Biochemist: What is the target, and where does the minibinder sit?

Structural biologist: It is Clostridium bL25, a protein of the large ribosomal subunit. The site is a stretch of beta strands bordered by loops and a helix, with many charged side chains.

Biochemist: Here is the target sequence: MAEILIATERNEKGKTARKKGFIPGIIYGKDREGQSINFERGKLIAFLKEKGEKSKMNFQLNGENKQGIIKEVGRDAVTSSIIHIDIQEVSALEKVRWTIPIFFEGREQLKKKELYIQVYLTEVEVEGKASDIPNNITLNVGNLELGEEVKVKDLNIGSNIRIFNELENTIAIISSSQNTNKNIEEEDPSEVE

And the starting binder: HIDEEEALAEIRNLIIFLIRGGFVIDDDDFYYAKRRILRFAPYISPEERRRVDATLDALERAR

Predicted starting complex, target first:
Amino acid sequence: MAEILIATERNEKGKTARKKGFIPGIIYGKDREGQSINFERGKLIAFLKEKGEKSKMNFQLNGENKQGIIKEVGRDAVTSSIIHIDIQEVSALEKVRWTIPIFFEGREQLKKKELYIQVYLTEVEVEGKASDIPNNITLNVGNLELGEEVKVKDLNIGSNIRIFNELENTIAIISSSQNTNKNIEEEDPSEVE
Amino acid sequence: HIDEEEALAEIRNLIIFLIRGGFVIDDDDFYYAKRRILRFAPYISPEERRRVDATLDALERAR
Repeated sequence: MAEILIATERNEKGKTARKKGFIPGIIYGKDREGQSINFERGKLIAFLKEKGEKSKMNFQLNGENKQGIIKEVGRDAVTSSIIHIDIQEVSALEKVRWTIPIFFEGREQLKKKELYIQVYLTEVEVEGKASDIPNNITLNVGNLELGEEVKVKDLNIGSNIRIFNELENTIAIISSSQNTNKNIEEEDPSEVE
Repeated sequence: HIDEEEALAEIRNLIIFLIRGGFVIDDDDFYYAKRRILRFAPYISPEERRRVDATLDALERAR
């Protein structure tokens, strides 16, 4: 289990904070003024390696538990060292707007049937409590048949999440015959099974 | 979905932060706050965008 991060108020310039072993940052949100903060460098780096640089985070500031979204991680162009972090504070019940990527599994099973997936959407836009929003959506398409499609309404991401995309929009469809001769001279007969 | 009033409120909060931060706000703080402000550009009118840009330019020159 990842340790909760401790943010402290910063009353010095970020360069000074970095020399003391901190990563300086700013935190702001809908109902609060912006604030300069510090995280301990080692703990922040460990968190980012485990959870990613666009992740939701829990941290303490002034002894209070807070939740935030990492909006940007600033890095030195030469060393790639983290030099700054930009956080949007959210409340536990605050709705968060998010773009969630869609990943597809099962392409190998489709290829064995001489089928392929034609993708129309690779992400969806949603709103919901930060704790309810997944980092991604993975769809297994390997058992779908020719002409079947996956629509936004078919996503199983929870009833507590609002989807901005139209529910009848097609995410992907199972197709065939893209390898006809009209598709350029790059066809290769040697790729038969 | 964010409307123009929410976008402008967020922008104002960040601008106030930049004005009130004084000596603690270094170039990195300003750069990343500016980037955050500019991400609201799609949600505000072109006229408001020009006012925001002018304000940021003035703050940047004053530093």

What kind of evidence do we have?

Structural biologist: Every structure and binding outcome here is computed, not measured. Each mutant is compared with the parent sequence, the best design up to that point.

Biochemist: Binder Tyr32 rests against target Glu72, Gly74 and His84. Would dropping Tyr32Phe from the panel mean missing a better binder?

Structural biologist: No, predicted binding is about the same, so tyrosine stays. Phenylalanine contacts target Gly74, Ile83 and His84, suggesting that the hydroxyl adds little.

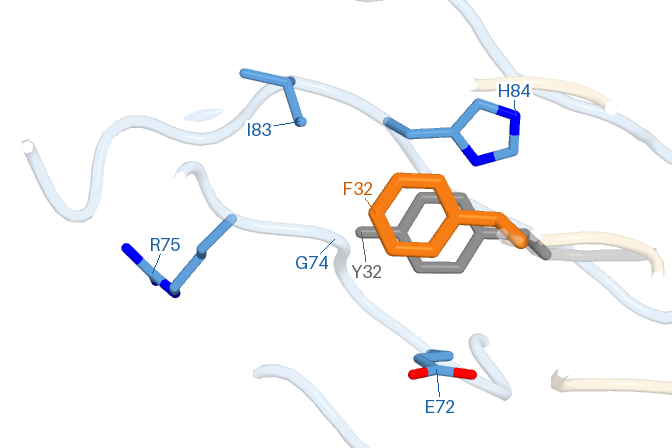
Tyr32Phe near target Glu72, Gly74, Ile83 and His84, with the old side chain gray, the new one orange and target residues blue. Here and below, any dashes link polar atoms that lie close in one sampled model; only those that persist from model to model count as bonds in the text.

Biochemist: Tyr32Asn replaces that same ring. Should it be considered a gain-of-binding mutant?

Structural biologist: No, it is predicted to lose binding. Its placement is uncertain, but a small polar amide probably cannot cover the surface around target Gly74 as a ring does.

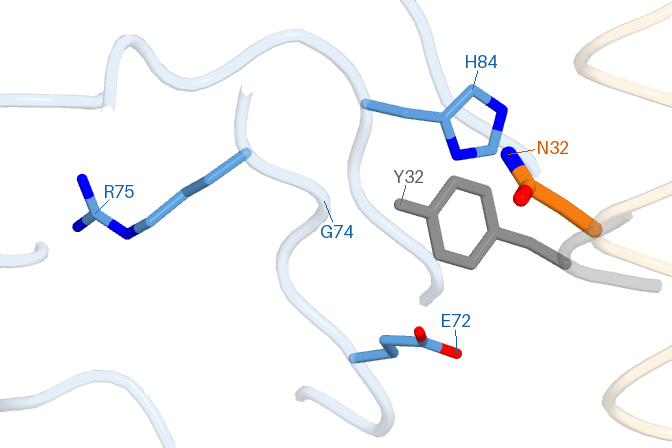
Tyr32Asn near target Glu72, Gly74 and His84.

Biochemist: Binder Phe17, in the first helix, lies against target Ile26, Gly34 and Gln35. Does Phe17Leu improve complementarity?

Structural biologist: Yes, modelled binding improves, and this becomes the parent sequence. Leucine keeps those partners, while binder Glu10 gains contact with target Gly29 and hydrogen bonds to Gln88 and the Lys30 backbone. The smaller side chain may let the helix settle closer.

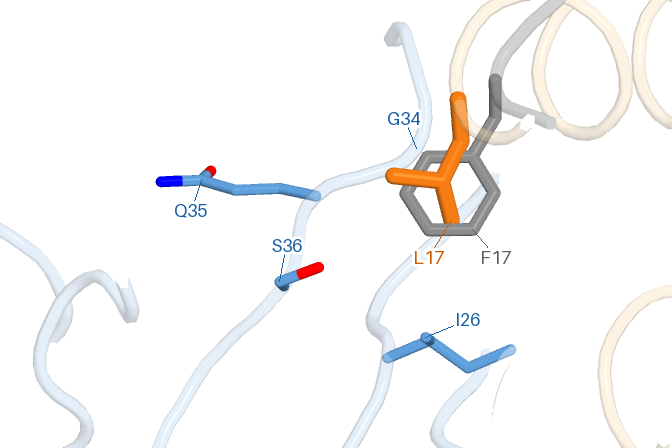
Phe17Leu beside target Ile26, Gly34 and Gln35.

Biochemist: Binder Leu14 touches target Tyr28, and binder Arg35 forms a salt bridge with target Glu72. Does Leu14Met with Arg35Glu outperform the parent sequence?

Structural biologist: No, it is predicted to bind far worse, with no reliable pose. Glutamate could repel target Glu72, though neither mutation's effect is isolated.

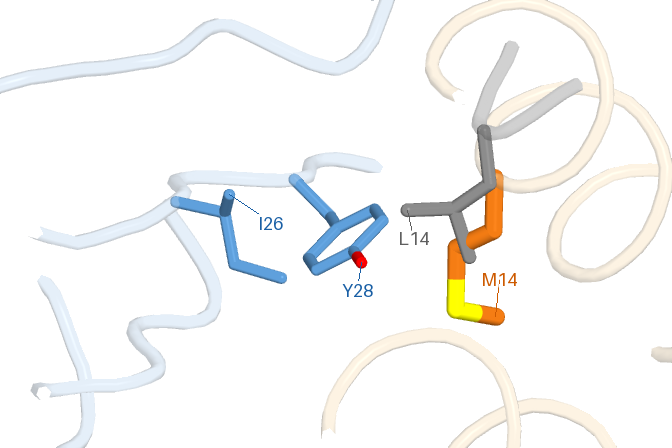
Leu14Met beside target Ile26 and Tyr28.

Biochemist: Binder Asp29 pairs with target Arg10, touches Ile26 and hydrogen-bonds to His84, while binder Arg35 holds target Glu72. Would I miss a better binder by skipping Asp29Ser with Arg35Trp?

Structural biologist: No, drop it; computed binding declines sharply. The complex cannot be placed with confidence, but removing charged partners for both target Arg10 and Glu72 is a plausible cause.

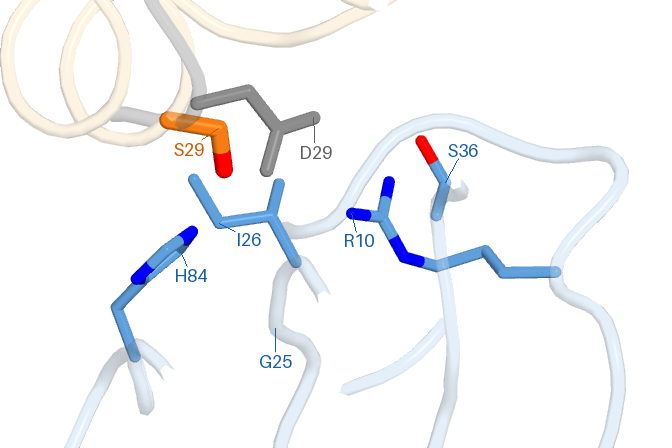
Asp29Ser, with the mutant laid onto the earlier design's pose, near target Arg10, Ile26 and His84.

Biochemist: In the second helix, binder Arg35 pairs with target Glu72, while binder Arg39 currently has no stable partner. Is Arg35Lys with Arg39Glu a gain-of-binding mutant?

Structural biologist: Yes, the predicted gain is large, and both mutations enter the parent sequence. Lys35 keeps the salt bridge, and Glu39 just grazes target Lys71. Binder Arg36 loses its hydrogen bond to target Tyr28 but gains a salt bridge to Glu72 and packing against Asp86. Thinning the arginine cluster may ease repulsion near target Lys71, although neither mutation can take the credit alone.

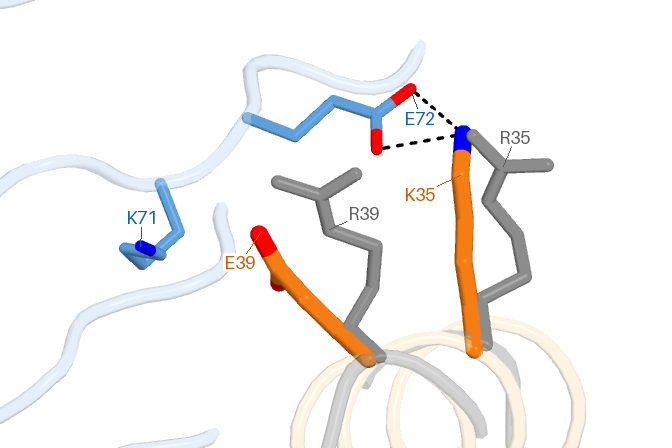
Arg35Lys and Arg39Glu with target Lys71 and Glu72.

Biochemist: Binder Glu6 makes a salt bridge with target Lys30. Does Glu6Tyr give a better fit?

Structural biologist: No, predicted binding is essentially unchanged, so glutamate stays. Tyrosine lies against target Lys30 and Glu94 and hydrogen-bonds to Gln88 and Glu94, perhaps just offsetting the lost charge pair.

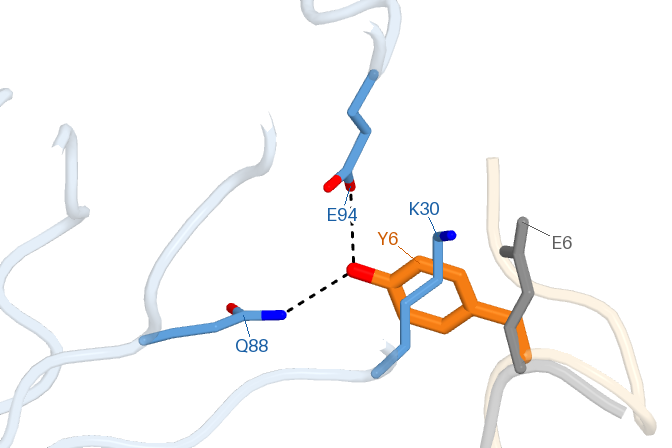
Glu6Tyr among target Lys30, Gln88 and Glu94.

Biochemist: Binder Lys35 now bridges to target Glu72. Is it correct that Lys35Ala outperforms the parent sequence?

Structural biologist: No, its modelled binding is far worse. Alanine makes no lasting contact, and binder Glu6 also loses its packing against target Lys30. This single mutation suggests that a positive charge reaching target Glu72 matters greatly.

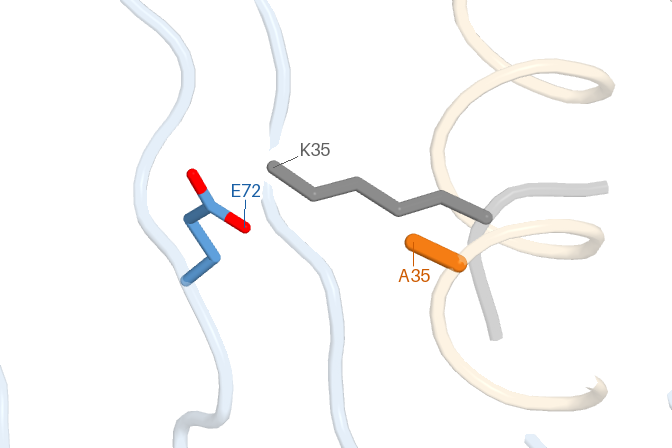
Lys35Ala opposite target Glu72.

Biochemist: In the binder's loop, Val24 touches target Arg10, Asn11 and Glu12. Binder Asp26 meets target Lys13 and hydrogen-bonds to the Gly14 backbone. Would omitting Val24Asp with Asp26Lys cost me a better binder?

Structural biologist: No, predicted binding falls steeply. Asp24 pairs with target Lys13, and binder Asp29 gains a hydrogen bond to target Ser36, but Lys26 finds no stable partner. The new contacts apparently cannot replace the valine packing and backbone hydrogen bond.

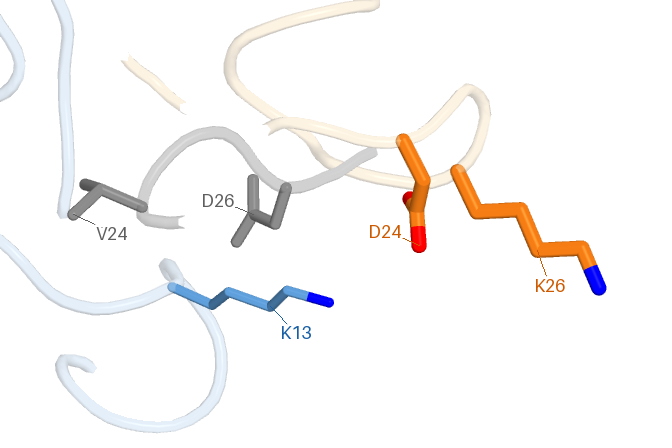
Val24Asp and Asp26Lys near target Lys13, with the old binder laid onto the new pose.

Biochemist: Binder Asn13 hydrogen-bonds to the target backbone at Gly29, Lys30 and Arg32, while binder Glu39 brushes target Lys71. Does Asn13Tyr with Glu39Asp count as a gain?

Structural biologist: No, a large loss of binding is predicted, without a dependable pose. Tyrosine probably cannot reproduce the compact amide's bonds to that loop, though the shorter acid at position 39 may contribute.

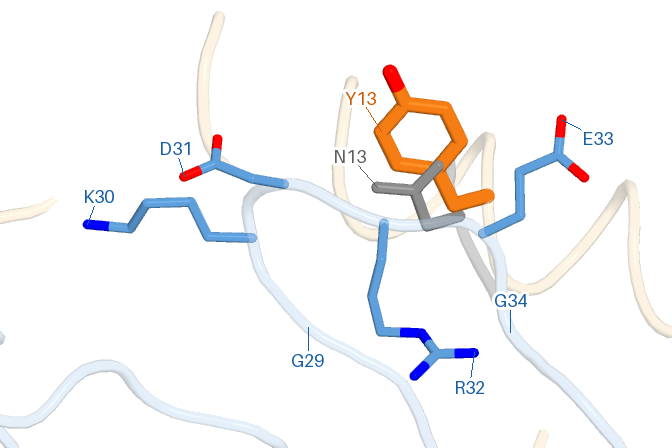
Asn13Tyr beside target residues Gly29 through Gly34.

Biochemist: Binder Arg36 lies against target Tyr28 and Lys71 and bridges to Glu72 and Asp86. Does Arg36Ser improve complementarity?

Structural biologist: No, computed binding worsens. Serine hydrogen-bonds to target Tyr28 and Asp86, and binder Phe40 reaches that tyrosine, but these seem a poor exchange for the salt bridges.

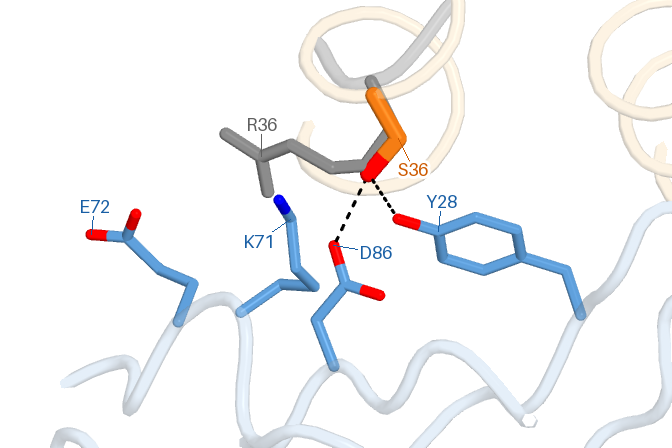
Arg36Ser among target Tyr28, Lys71, Glu72 and Asp86.

Biochemist: Binder Tyr32 still contacts target Glu72, Gly74 and His84. Does Tyr32Phe outperform the present parent sequence?

Structural biologist: No, predicted performance is on par, and tyrosine remains. Phenylalanine keeps those contacts and adds target Asp86, without evident benefit.

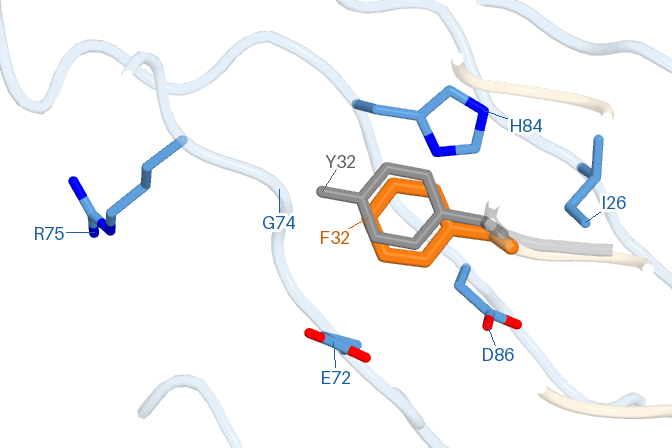
Tyr32Phe near target Glu72, Gly74, His84 and Asp86.

Biochemist: Binder Glu10 hydrogen-bonds to target Gln88 and the Lys30 backbone, and sits near Gly29 and Glu94. If I drop Glu10Leu, do I miss a better binder?

Structural biologist: Yes, keep it; it is predicted to bind better and becomes the parent sequence. Leucine nestles against target Gly29, Lys30 and Gln88. Binder Lys35 and Phe40 gain packing with target Glu72 and Tyr28 respectively, although binder Glu6 loses its salt bridge and approaches target Glu94. Nonpolar packing probably suits position 10 better than an acid held near another acid.

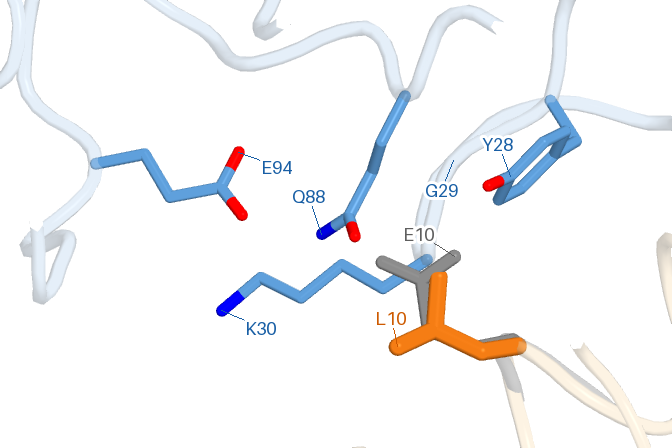
Glu10Leu among target Gly29, Lys30, Gln88 and Glu94.

Biochemist: Binder Glu39 now forms a salt bridge with target Lys71. Should Glu39Gln be considered a gain?

Structural biologist: No, it is neutral for predicted binding, so glutamate stays. Glutamine only skims target Lys71, while binder Asp26 gains a hydrogen bond to the target's Lys15 backbone. That salt bridge appears dispensable.

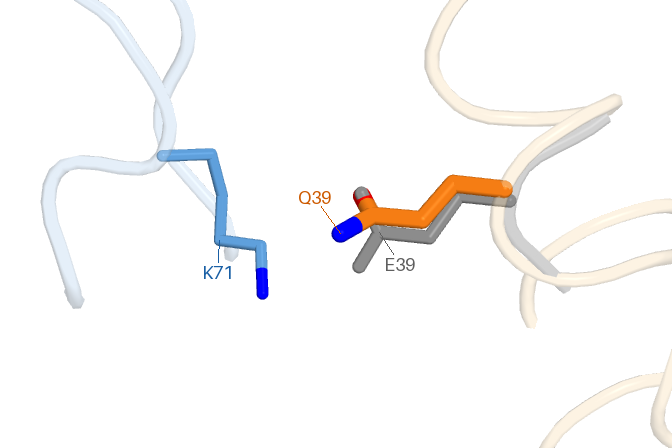
Glu39Gln beside target Lys71.

Biochemist: Binder Arg36 still pairs with target Glu72 and Asp86. Does Arg36Met fit the interface better?

Structural biologist: No, modelled binding weakens. Methionine retains packing with target Tyr28 and Lys71 but cannot pair with the acids. Binder Asp29 also loses contact with target Ile26, and binder Glu39 loses its salt bridge. As with serine, the missing charge is the likely cause.

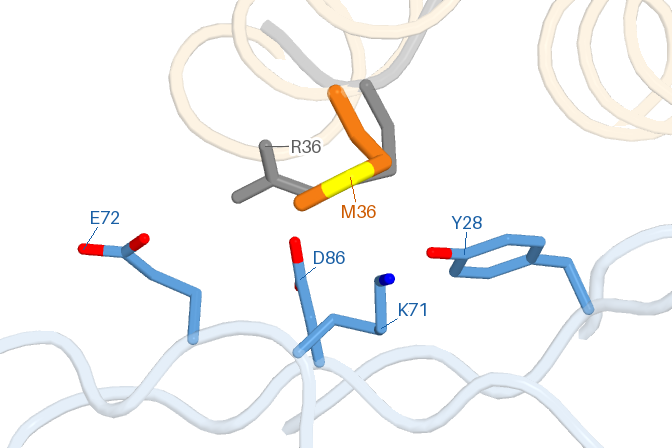
Arg36Met among target Tyr28, Lys71, Glu72 and Asp86.

Biochemist: With Leu10 in the binder, Tyr32 still meets target Glu72, Gly74 and His84. Is it fair to say Tyr32Phe outperforms this parent sequence?

Structural biologist: No, they are predicted to bind similarly, and tyrosine is retained. Phenylalanine has the same partners, again suggesting that the ring does the work.

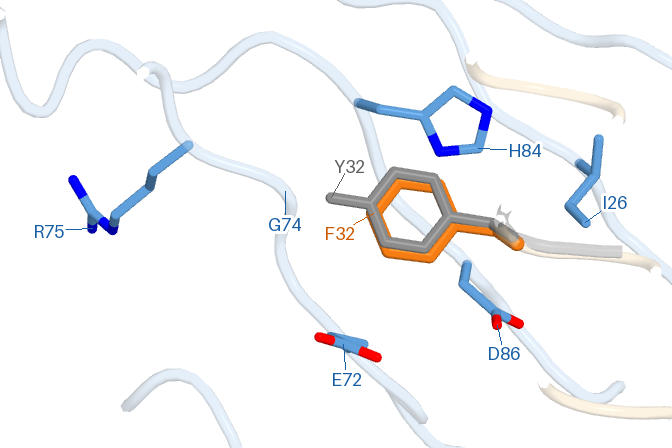
Tyr32Phe with target Glu72, Gly74 and His84.

Biochemist: Binder His1 lightly touches target Arg97, and binder Arg36 bridges to target Glu72 and Asp86. Would leaving out His1Glu with Arg36Met overlook a better binder?

Structural biologist: No, binding is expected to decline. Glu1 has no consistent contact, and Met36 touches only target Lys71. Binder Glu39 loses its salt bridge and sits near the like charge of target Glu72. Since Arg36Met alone also ranks lower, it may account for the result.

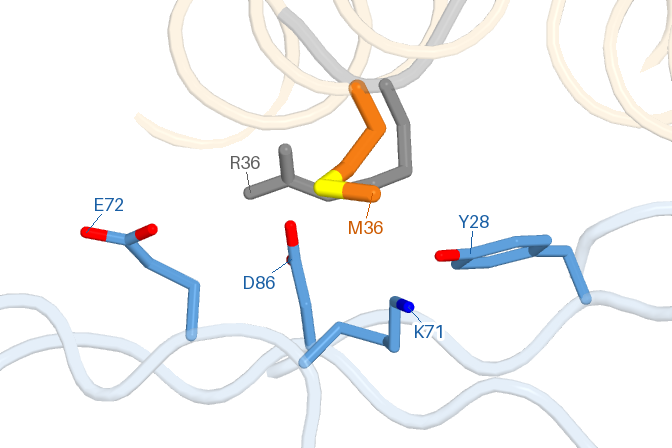
Arg36Met near target Tyr28, Lys71, Glu72 and Asp86.

Biochemist: Binder Phe23, in the loop, makes glancing contact with target Asn11 and Lys13. Is Phe23Trp a gain-of-binding mutant?

Structural biologist: No, predicted binding is about level, so phenylalanine stays. Tryptophan leans on target Glu12 and Lys13, but these flexible, charged residues probably offer a larger ring little reward.

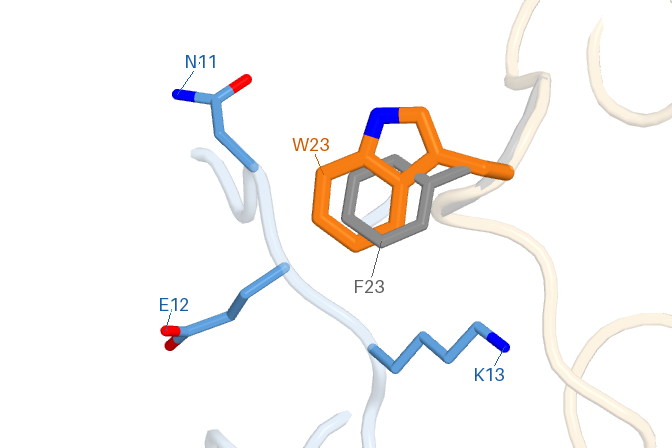
Phe23Trp beside target Asn11, Glu12 and Lys13.

Biochemist: Which design ranks best overall?

Structural biologist: The one carrying Glu10Leu, Phe17Leu, Arg35Lys and Arg39Glu. It has a confidently modelled interface and is predicted to bind far better than the start. Its sequence is: HIDEEEALALIRNLIILLIRGGFVIDDDDFYYAKKRILEFAPYISPEERRRVDATLDALERAR

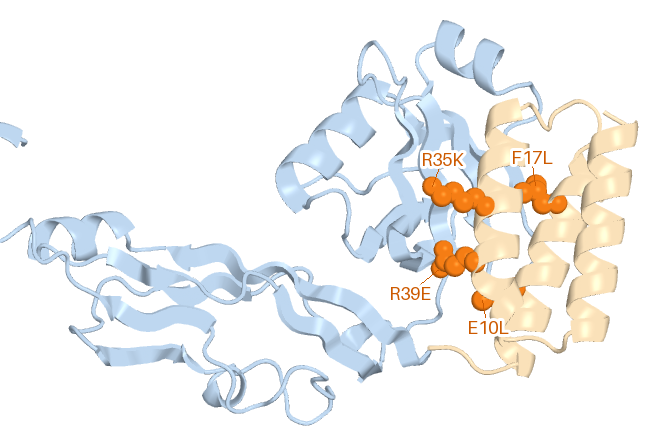
The final complex, with the target pale blue, the binder pale orange and side chains that differ from the start as orange spheres.

Biochemist: So what does this target want from a binder?

Structural biologist: On the binder's first helix, the predictions favor leucine at position 10, against target Gly29 and Lys30, and at 17, against target Ile26. Between them, binder Asn13 bonds to the target's loop backbone.

On the second helix, they favor an aromatic ring at 32, either tyrosine or phenylalanine, and long positive side chains at 35 and 36 facing target Glu72 and Asp86. Glutamate and glutamine serve about equally at 39.

They also favor keeping binder Val24, Asp26 and Asp29 against the target's Arg10 to Gly14 stretch, although these, like Asn13, are judged only from double mutants. Larger rings at binder positions 6 and 23 bring no predicted gain. The clearest things to avoid are a small polar residue at 32 and loss of the positive charge at 35 or 36.